# Shaping a minibinder against a Ceratocystis serine-rich protein

The target is the extracellular serine-rich protein from Ceratocystis, possibly a single domain of it.

Target sequence: MQFALTTLLAATAVLAAPSKTTGNSPSLVRREASTHTVVVSDEKFLPRRTEAEIGDSVLFVFLKGKHAVLESTYNSPCAYLEGGFSSGTLDIKNPAEAESFYIEIMDNEPIWFYNGAEKRCHEKGIVGAINSPESSEKSVGKLEKAAKQKSITQSINFSVGVTWV

Starting binder: MSLEEKLEKNFEGYAKILRAAYKVYYEYKNNGYSDEDYEDFGEIVGDYLEEMLEYMRYNYPERFEEFLEELKEELQ

Predicted complex (target, then binder):
């Protein structure tokens, strides 16, 4: 699988040595806004944790299947945060029907979210975070463990706080 | 919707997934994600990539080449 994926990506000529520019300085210079991508699947968010600066966007791209991306609090995974963002529940029948949305990052506070479709949050621990501290007190790993202790995954069928693209 | 519009919409859906897959793949490579995380990515996305690449090459050979050049520039 790993070898086949690498070969497949290389065969499309997009793996040919893109120069990673790591000279990004956290200096006094204003940065250009970035878009960070998260793939929504029936097994996990990819990646589970994203770091983003104020003014950046996080783009969620839906794979085939039934999915929802819903904001939660750290203390209540698998439960929709009232007033938080929601994609609603989508049922993507084939890859050609792919949907995507973004949210804008307005502050430095952690954002916690989960897959609200079916039993994905409480049975599979499908959770994620933006700007989580990853400390001894709060992390995406601890959020996942807490999610798997819940007995329900709350679903929401309306979309709010997101921009579809 | 015309046939031409349907074909363009189908291409754009596949392109969304391919673009996302490559961007996440580069994040794994550049940020030193574990081998387990990289294997999980490959298992989850690999079936999509193989199917979509074959479909796009066959049905949209010229459009697909343009897409690859655009993606290459985006990843720089």
């Amino acid at each position: 699988m790993q070898f086949a994926l690498t070969t497949l990506l290389a065969a499309t000529a997009v793996l040919a040595a893109p120069s990673k520019t790591t000279g990004n300085s956290p200096s006094l210079v204003r940065r250009e806004a970035s878009t960070h991508t998260v793939v929504v699947s029936d097994e996990k968010f990819l990646p589970r944790r994203t770091e983003a600066e104020i003014g950046d966007s996080v783009l969620f791209v839906f794979l085939k299947g039934k999915h929802a991306v819903l904001e939660s609090t750290y203390n209540s995974p698998c439960a929709y945060l009232e007033g938080g963002f929601s994609s609603g529940t989508l049922d993507i029948k084939n890859p050609a029907e792919a949907e995507s949305f973004y949210i804008e990052i307005m502050d430095n506070e952690p954002i916690w979210f989960y897959n609200g479709a079916e039993k994905r949050c409480h049975e599979k621990g499908i959770v994620g975070a933006i700007n989580s501290p990853e400390s001894s007190e709060k992390s995406v790993g601890k959020l996942e463990k807490a999610a798997k202790q819940k007995s329900i995954t709350q679903s929401i069928n309306f979309s709010v706080g997101v921009t579809w693209v | 919707m015309s046939l031409e519009e349907k074909l363009e919409k189908n291409f754009e859906g596949y392109a969304k997934i391919l673009r996302a897959a490559y961007k996440v793949y580069y994040e794994y490579k550049n940020n030193g994600y574990s081998d387990e995380d990289y294997e999980d990515f490959g298992e989850i996305v690999g079936d999509y990539l193989e199917e979509m690449l074959e479909y796009m090459r066959y049905n949209y050979p010229e459009r697909f080449e343009e897409f690859l050049e655009e993606l290459k520039e985006e990843l720089q």

Every structure and every change in binding described here comes from computation, not from measurement.

## Helix 1 and the target's strands

Round 1 introduces A20K/V24I/D35P/L68F into the binder, and the set is predicted to weaken binding sharply. In the starting design, binder Ala20 rests on target Val61, Val24 on target Thr37, Leu46 and Pro47, and Leu68 on target Thr12 and Val14; Asp35 has no lasting contact. The variant cannot be placed reliably. A long lysine may not fit where alanine sat, but any of the substitutions could be responsible.

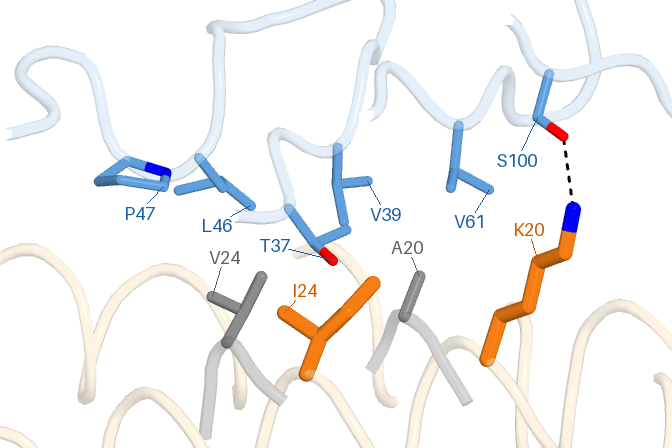
V24I and A20K near target Thr37, Leu46, Pro47 and Val61, with old side chains in gray, new ones in orange and target residues in blue. Throughout, dashed lines are the polar contacts of just the one model drawn; the text goes by what most predictions agree on, which may be fewer bonds.

Round 2 pairs V24I/L71Y, and the modelled interaction gets weaker. Binder Ile24 keeps target Thr37 and reaches Val39, but gives up Leu46 and Pro47. Binder Tyr71 loses leucine's contact with target Val14. Both larger side chains shed hydrophobic packing, so either might explain the result.

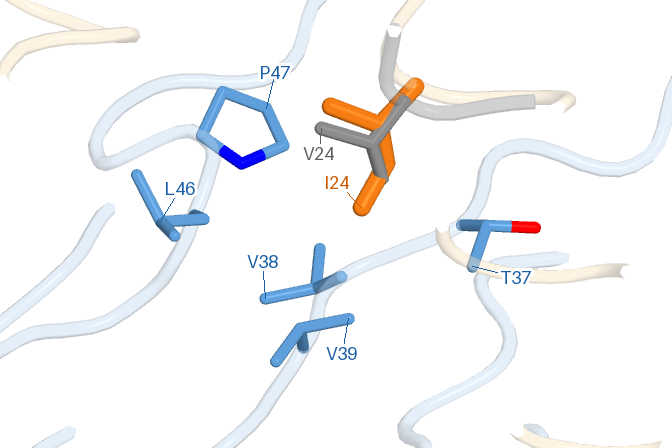
V24I beside target Thr37, Val39, Leu46 and Pro47.

## The target's N-terminal helices

In round 3, L49I is predicted to strengthen binding. The binder side chain moves from target Leu5 and Leu9 to Ala4 and Leu8. Isoleucine is similarly hydrophobic but branches closer to the backbone, a shape that may suit this helix better. Elsewhere, binder Lys16 gains a hydrogen bond to target Ser100, while binder Tyr22 loses some packing. This variant becomes the parent sequence.

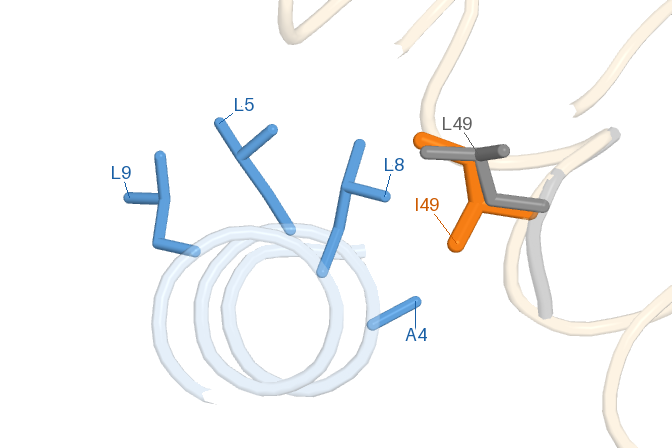
L49I with target Ala4, Leu5, Leu8 and Leu9.

Round 4 tests Y22F, which leaves predicted binding essentially unchanged. Without its hydroxyl, the binder's ring trades target Leu8 and Thr12 for Ala11. The hydroxyl appears to matter little here, and the parent sequence keeps tyrosine.

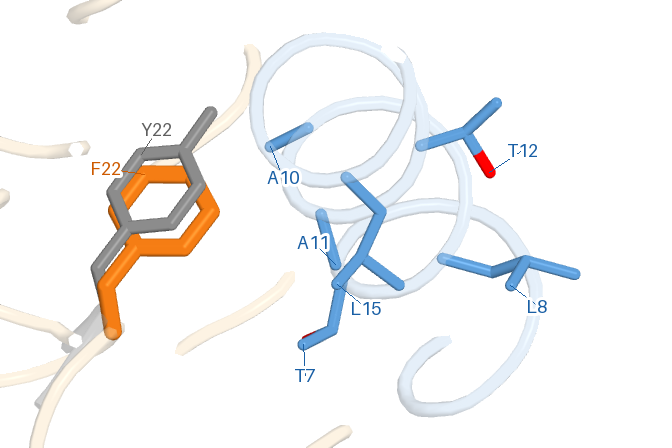
Y22F near target Leu8, Ala11 and Thr12.

## The loops and strands around target Pro95 and Val61

Round 5 combines K16L/L68F and is predicted to diminish binding greatly. Binder Leu16 still lies against target Val61, Ala98, Glu99 and Ser100, but its side chain cannot make lysine's hydrogen bonds to Ser100 and the Val165 backbone. Binder Phe68 sits more firmly on target Leu15, while binder Asp37 loses hold of target Arg48. The missing polar contacts are a plausible cost, though the phenylalanine could also contribute.

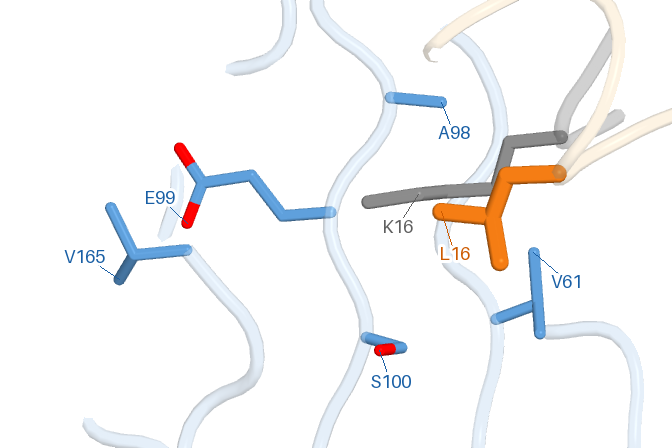
K16L among target Val61, Ala98, Glu99, Ser100 and Val165.

With E39P/Y48W in round 6, the modelled interaction gets much weaker. The binder adopts a different pose. Its Glu39 had a salt bridge and a backbone hydrogen bond with target Lys44; proline keeps neither and tends to disrupt helices. Binder Trp48 retains tyrosine's packing on target Leu63, Lys64 and Pro95 and adds Ile92 and Asn94, but loses the hydrogen bond to the Lys64 backbone. The wider contact does not rescue the pair.

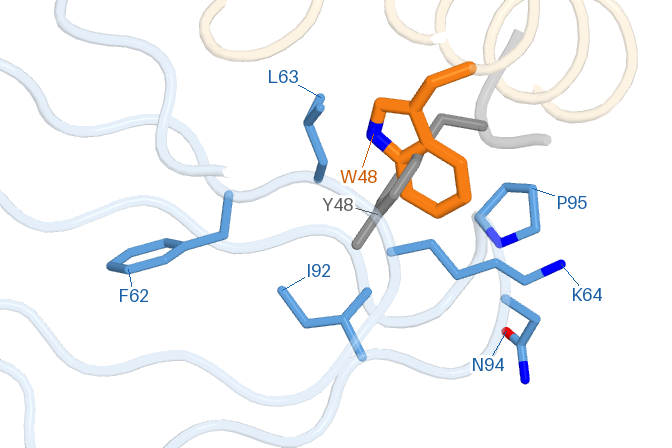
Y48W near target Leu63, Lys64, Ile92, Asn94 and Pro95, with the old binder laid onto the new pose.

Round 7 brings G13A/Y22F/Y48E/I49A, which is predicted to destabilize the complex severely. No dependable pose emerges, so only the old contacts offer clues. Glutamate removes the binder's aromatic ring from target Leu63 and Pro95, and Ala49 offers less surface to target Ala4 and Leu8. Binder Gly13 grazes target Pro95, Ala96 and Ala98, where even a methyl group might crowd. Y22F was neutral alone, making the others likelier causes.

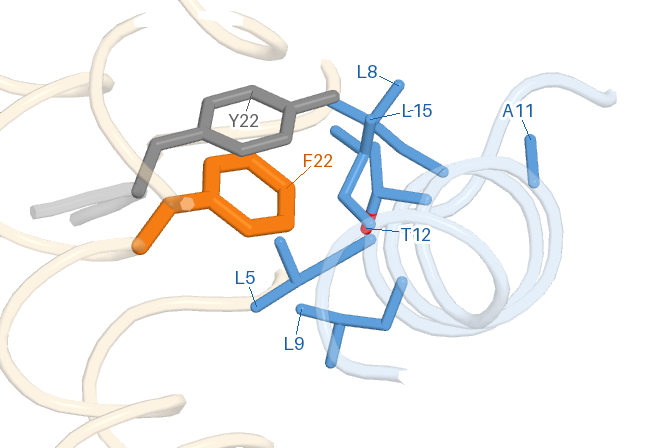
Y22F with target Leu8, Ala11, Thr12 and Leu15.

The substitutions in round 8 are A20Q/K72Y, and they are predicted to weaken binding drastically. In the parent sequence, binder Ala20 touches target Val61 and binder Lys72 touches target Leu15; the variant's placement is uncertain. As in round 1, a longer polar residue at position 20 accompanies the loss of a clear pose. That suggests limited room, although neither round isolates it.

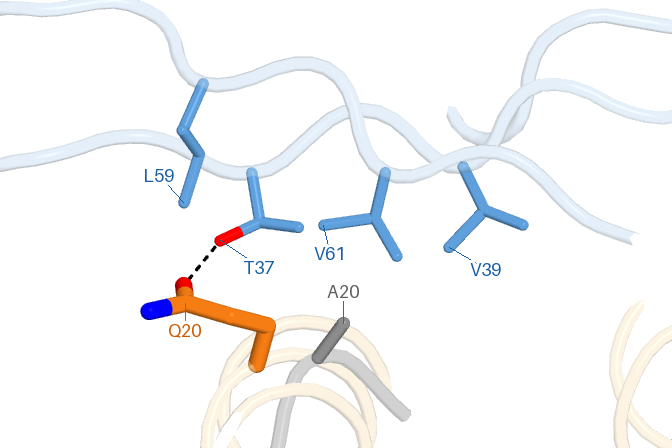
A20Q facing target Thr37, Val39, Leu59 and Val61.

## Helix 1 at target Ala96 and Pro47

Round 9 makes N10M/E27H, a pair predicted to boost binding. Binder Met10 covers target Ala96 as asparagine did, but with a nonpolar side chain better matched to a methyl group. Binder His27 lays its ring against target Pro47, where glutamate had no stable contact. The pose shifts: binder Tyr28 also reaches Pro47, Val24 meets target Leu46, and Lys23 meets target Thr37. Binder Lys16 lets go of target Ser100, so that bond seems dispensable. Both substitutions enter the parent sequence, their individual contributions unresolved.

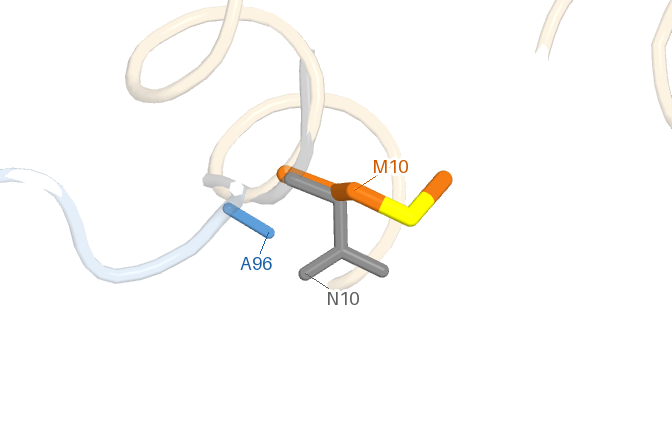
N10M next to target Ala96.

## Helix 2, from target Met1 to Lys44

G46L, in round 10, makes little difference to the modelled interaction. Binder Gly46 had no consistent partner, whereas leucine reaches target Met1, Ala4 and Leu5. Meanwhile binder Ala21 gains target Leu8 and Val24 loses target Thr37, so gains and losses may cancel. Glycine stays.

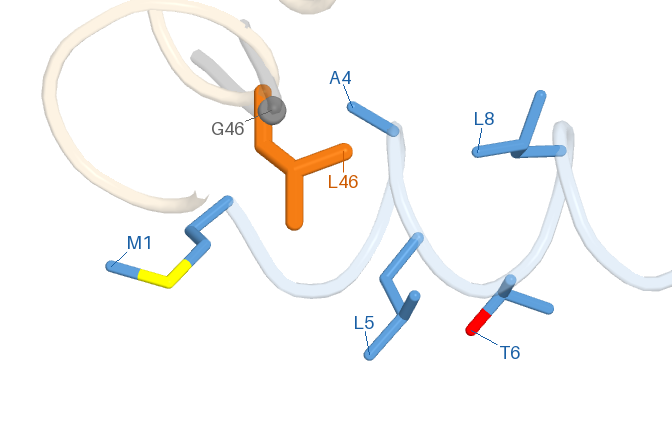
G46L against target Met1, Ala4 and Leu5.

Round 11 reverses a binder charge with E36K, and predicted binding holds about level. Neither side chain engages the target steadily, which probably explains the tolerance. Binder Tyr33 picks up target Pro47 without evident benefit, and the substitution is not kept.

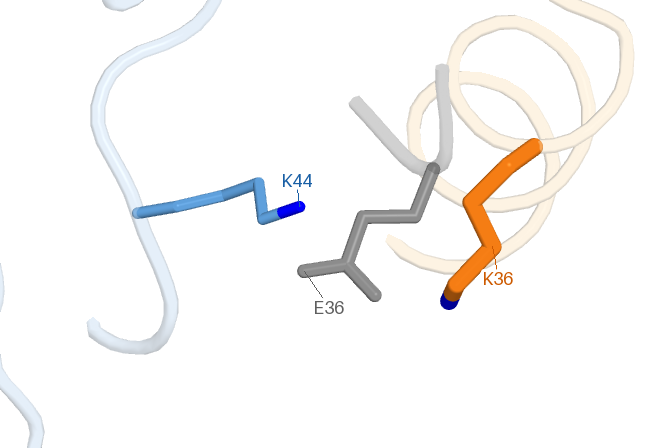
E36K shown with target Lys44.

Round 12 applies G13M/Y28L/E36W/D37L, and the complex is predicted to be far less stable. The variant has no trustworthy pose. It replaces the binder ring resting on target Pro47 and removes the charge behind binder Asp37's salt bridge to target Lys44. Methionine also adds bulk at position 13, close to target Ala96, and tryptophan adds a large hydrophobic group where there was no contact. The causes cannot be separated.

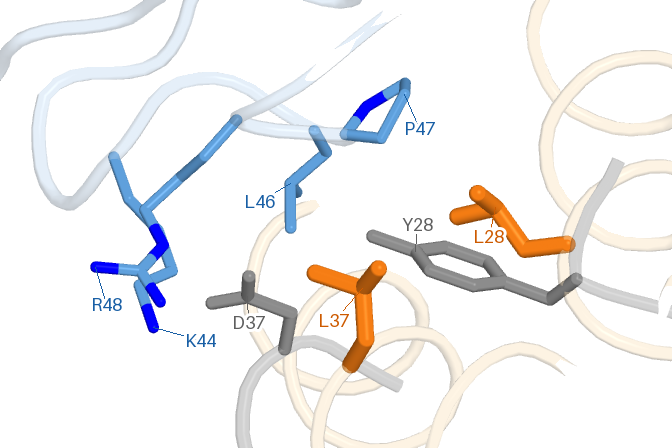
D37L and Y28L near target Lys44, Leu46, Pro47 and Arg48, with the variant laid onto the earlier design's pose.

In round 13, Y22F/D37Q is predicted to diminish binding. In a shifted pose, binder Phe22 adds target Ala11 and Thr12 to the Leu15 contact that tyrosine made. Uncharged binder Gln37 loses the salt bridge to target Lys44. Since Y22F alone was neutral in an earlier parent sequence, the lost charge is the stronger suspect.

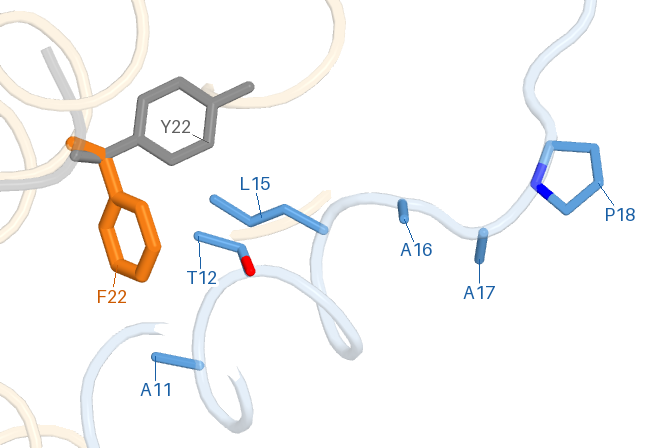
Y22F beside target Ala11, Thr12 and Leu15.

Round 14 tries F41L/L71R, and the modelled interaction weakens considerably. Binder Phe41 only brushed target Leu46; leucine brushes both Leu46 and Leu5. Neither residue at binder position 71 holds a contact. The pose moves and binder Asp40 stops packing against target Lys44, but these small changes hardly explain so large a drop. The substitutions may disturb the binder's own core.

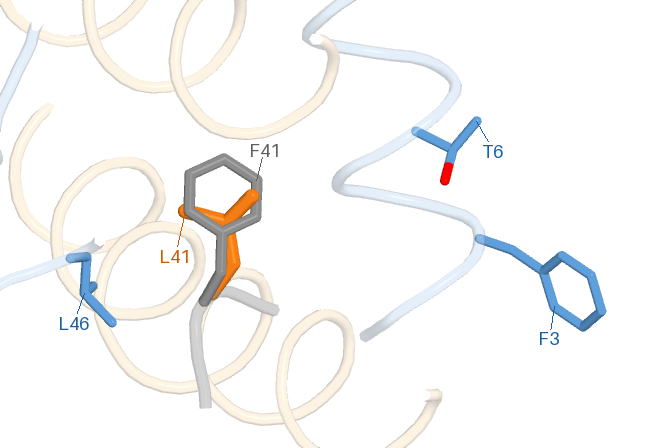
F41L near target Phe3, Thr6 and Leu46.

Round 15 joins D40A/L71D, which is predicted to destabilize the complex. Binder Ala40 still touches target Lys44 but cannot form aspartate's salt bridge. As the pose shifts, binder Asp71 gains a contact with target Val14, a poor chemical partner for a carboxylate. Either could be costly, though the result again fits a preference for acidic side chains near Lys44.

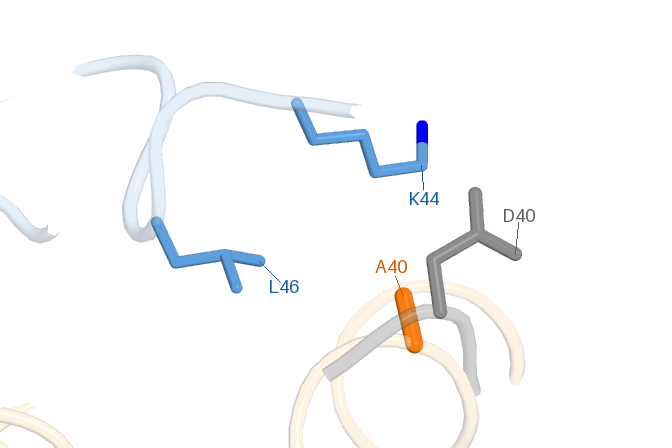
D40A with target Lys44 and Leu46.

## The rim near target Phe3

Round 16 introduces F11A/Y26H/K29I/E50Q, and the combination is predicted to strengthen binding. Binder positions 11, 26 and 29 make no sustained target contact before or after. Binder Gln50 settles against target Phe3, which glutamate did not, perhaps because a neutral amide is easier to place beside an aromatic ring. Binder Lys23 also gains a hydrogen bond to the backbone of target Thr35. No single substitution can take the credit, and all are carried forward.

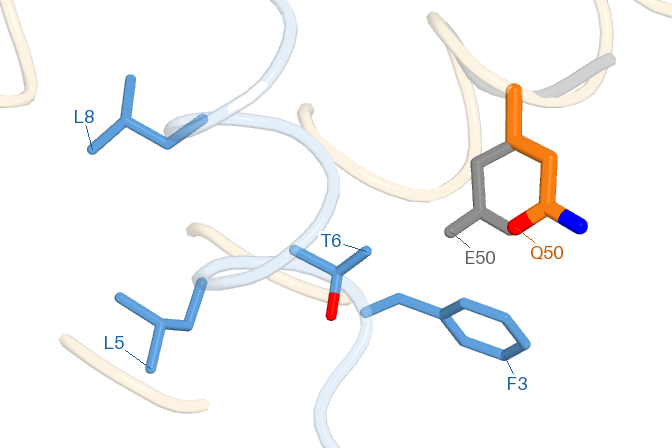
E50Q alongside target Phe3, Leu5, Thr6 and Leu8.

## What this target wants from a binder

The best design carries N10M/F11A/Y26H/E27H/K29I/L49I/E50Q. It is predicted to bind much more strongly than the starting design, with a confidently modelled interface.

Final binder: MSLEEKLEKMAEGYAKILRAAYKVYHHYINNGYSDEDYEDFGEIVGDYIQEMLEYMRYNYPERFEEFLEELKEELQ

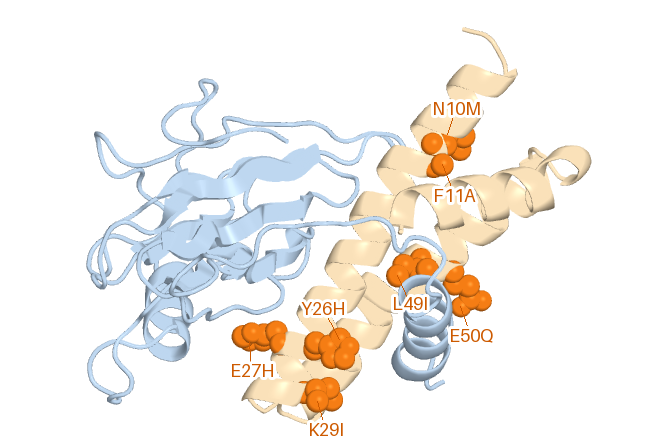
The final complex, with the target in pale blue, the binder in pale orange and side chains that differ from the start as orange spheres.

The predictions favor a largely hydrophobic face on binder helix 1: Met10 and Tyr14 at target Ala96, Ile17 at Leu63 and Ala98, Val24 at Thr37, Leu46 and Pro47, and the rings of His27 and Tyr28 at Pro47. Binder Gly13 and Ala20 seem best kept small, while Lys16 and Lys23 supply hydrogen bonds to the target backbone.

On binder helix 2, they favor acidic Asp37 and Asp40 near target Lys44, with Ile44 packing alongside. Binder Tyr48 offers both a ring for target Leu63 and Pro95 and a hydrogen bond to the Lys64 backbone. Toward the target's N-terminus, the preferred binder has Phe41, Ile49 and neutral Gln50. Only L49I improves predicted binding as a lone substitution, although its direct contacts do not persist in the final model.

The predictions argue against bulk at binder positions 13 and 20, proline at 39, removing the charges at 16, 37 or 40, and replacing Tyr48, Leu68 or Leu71. These cautions all come from combined substitutions and remain tentative. Extra contact alone is a poor guide, as G46L shows by touching more of the target with no predicted gain.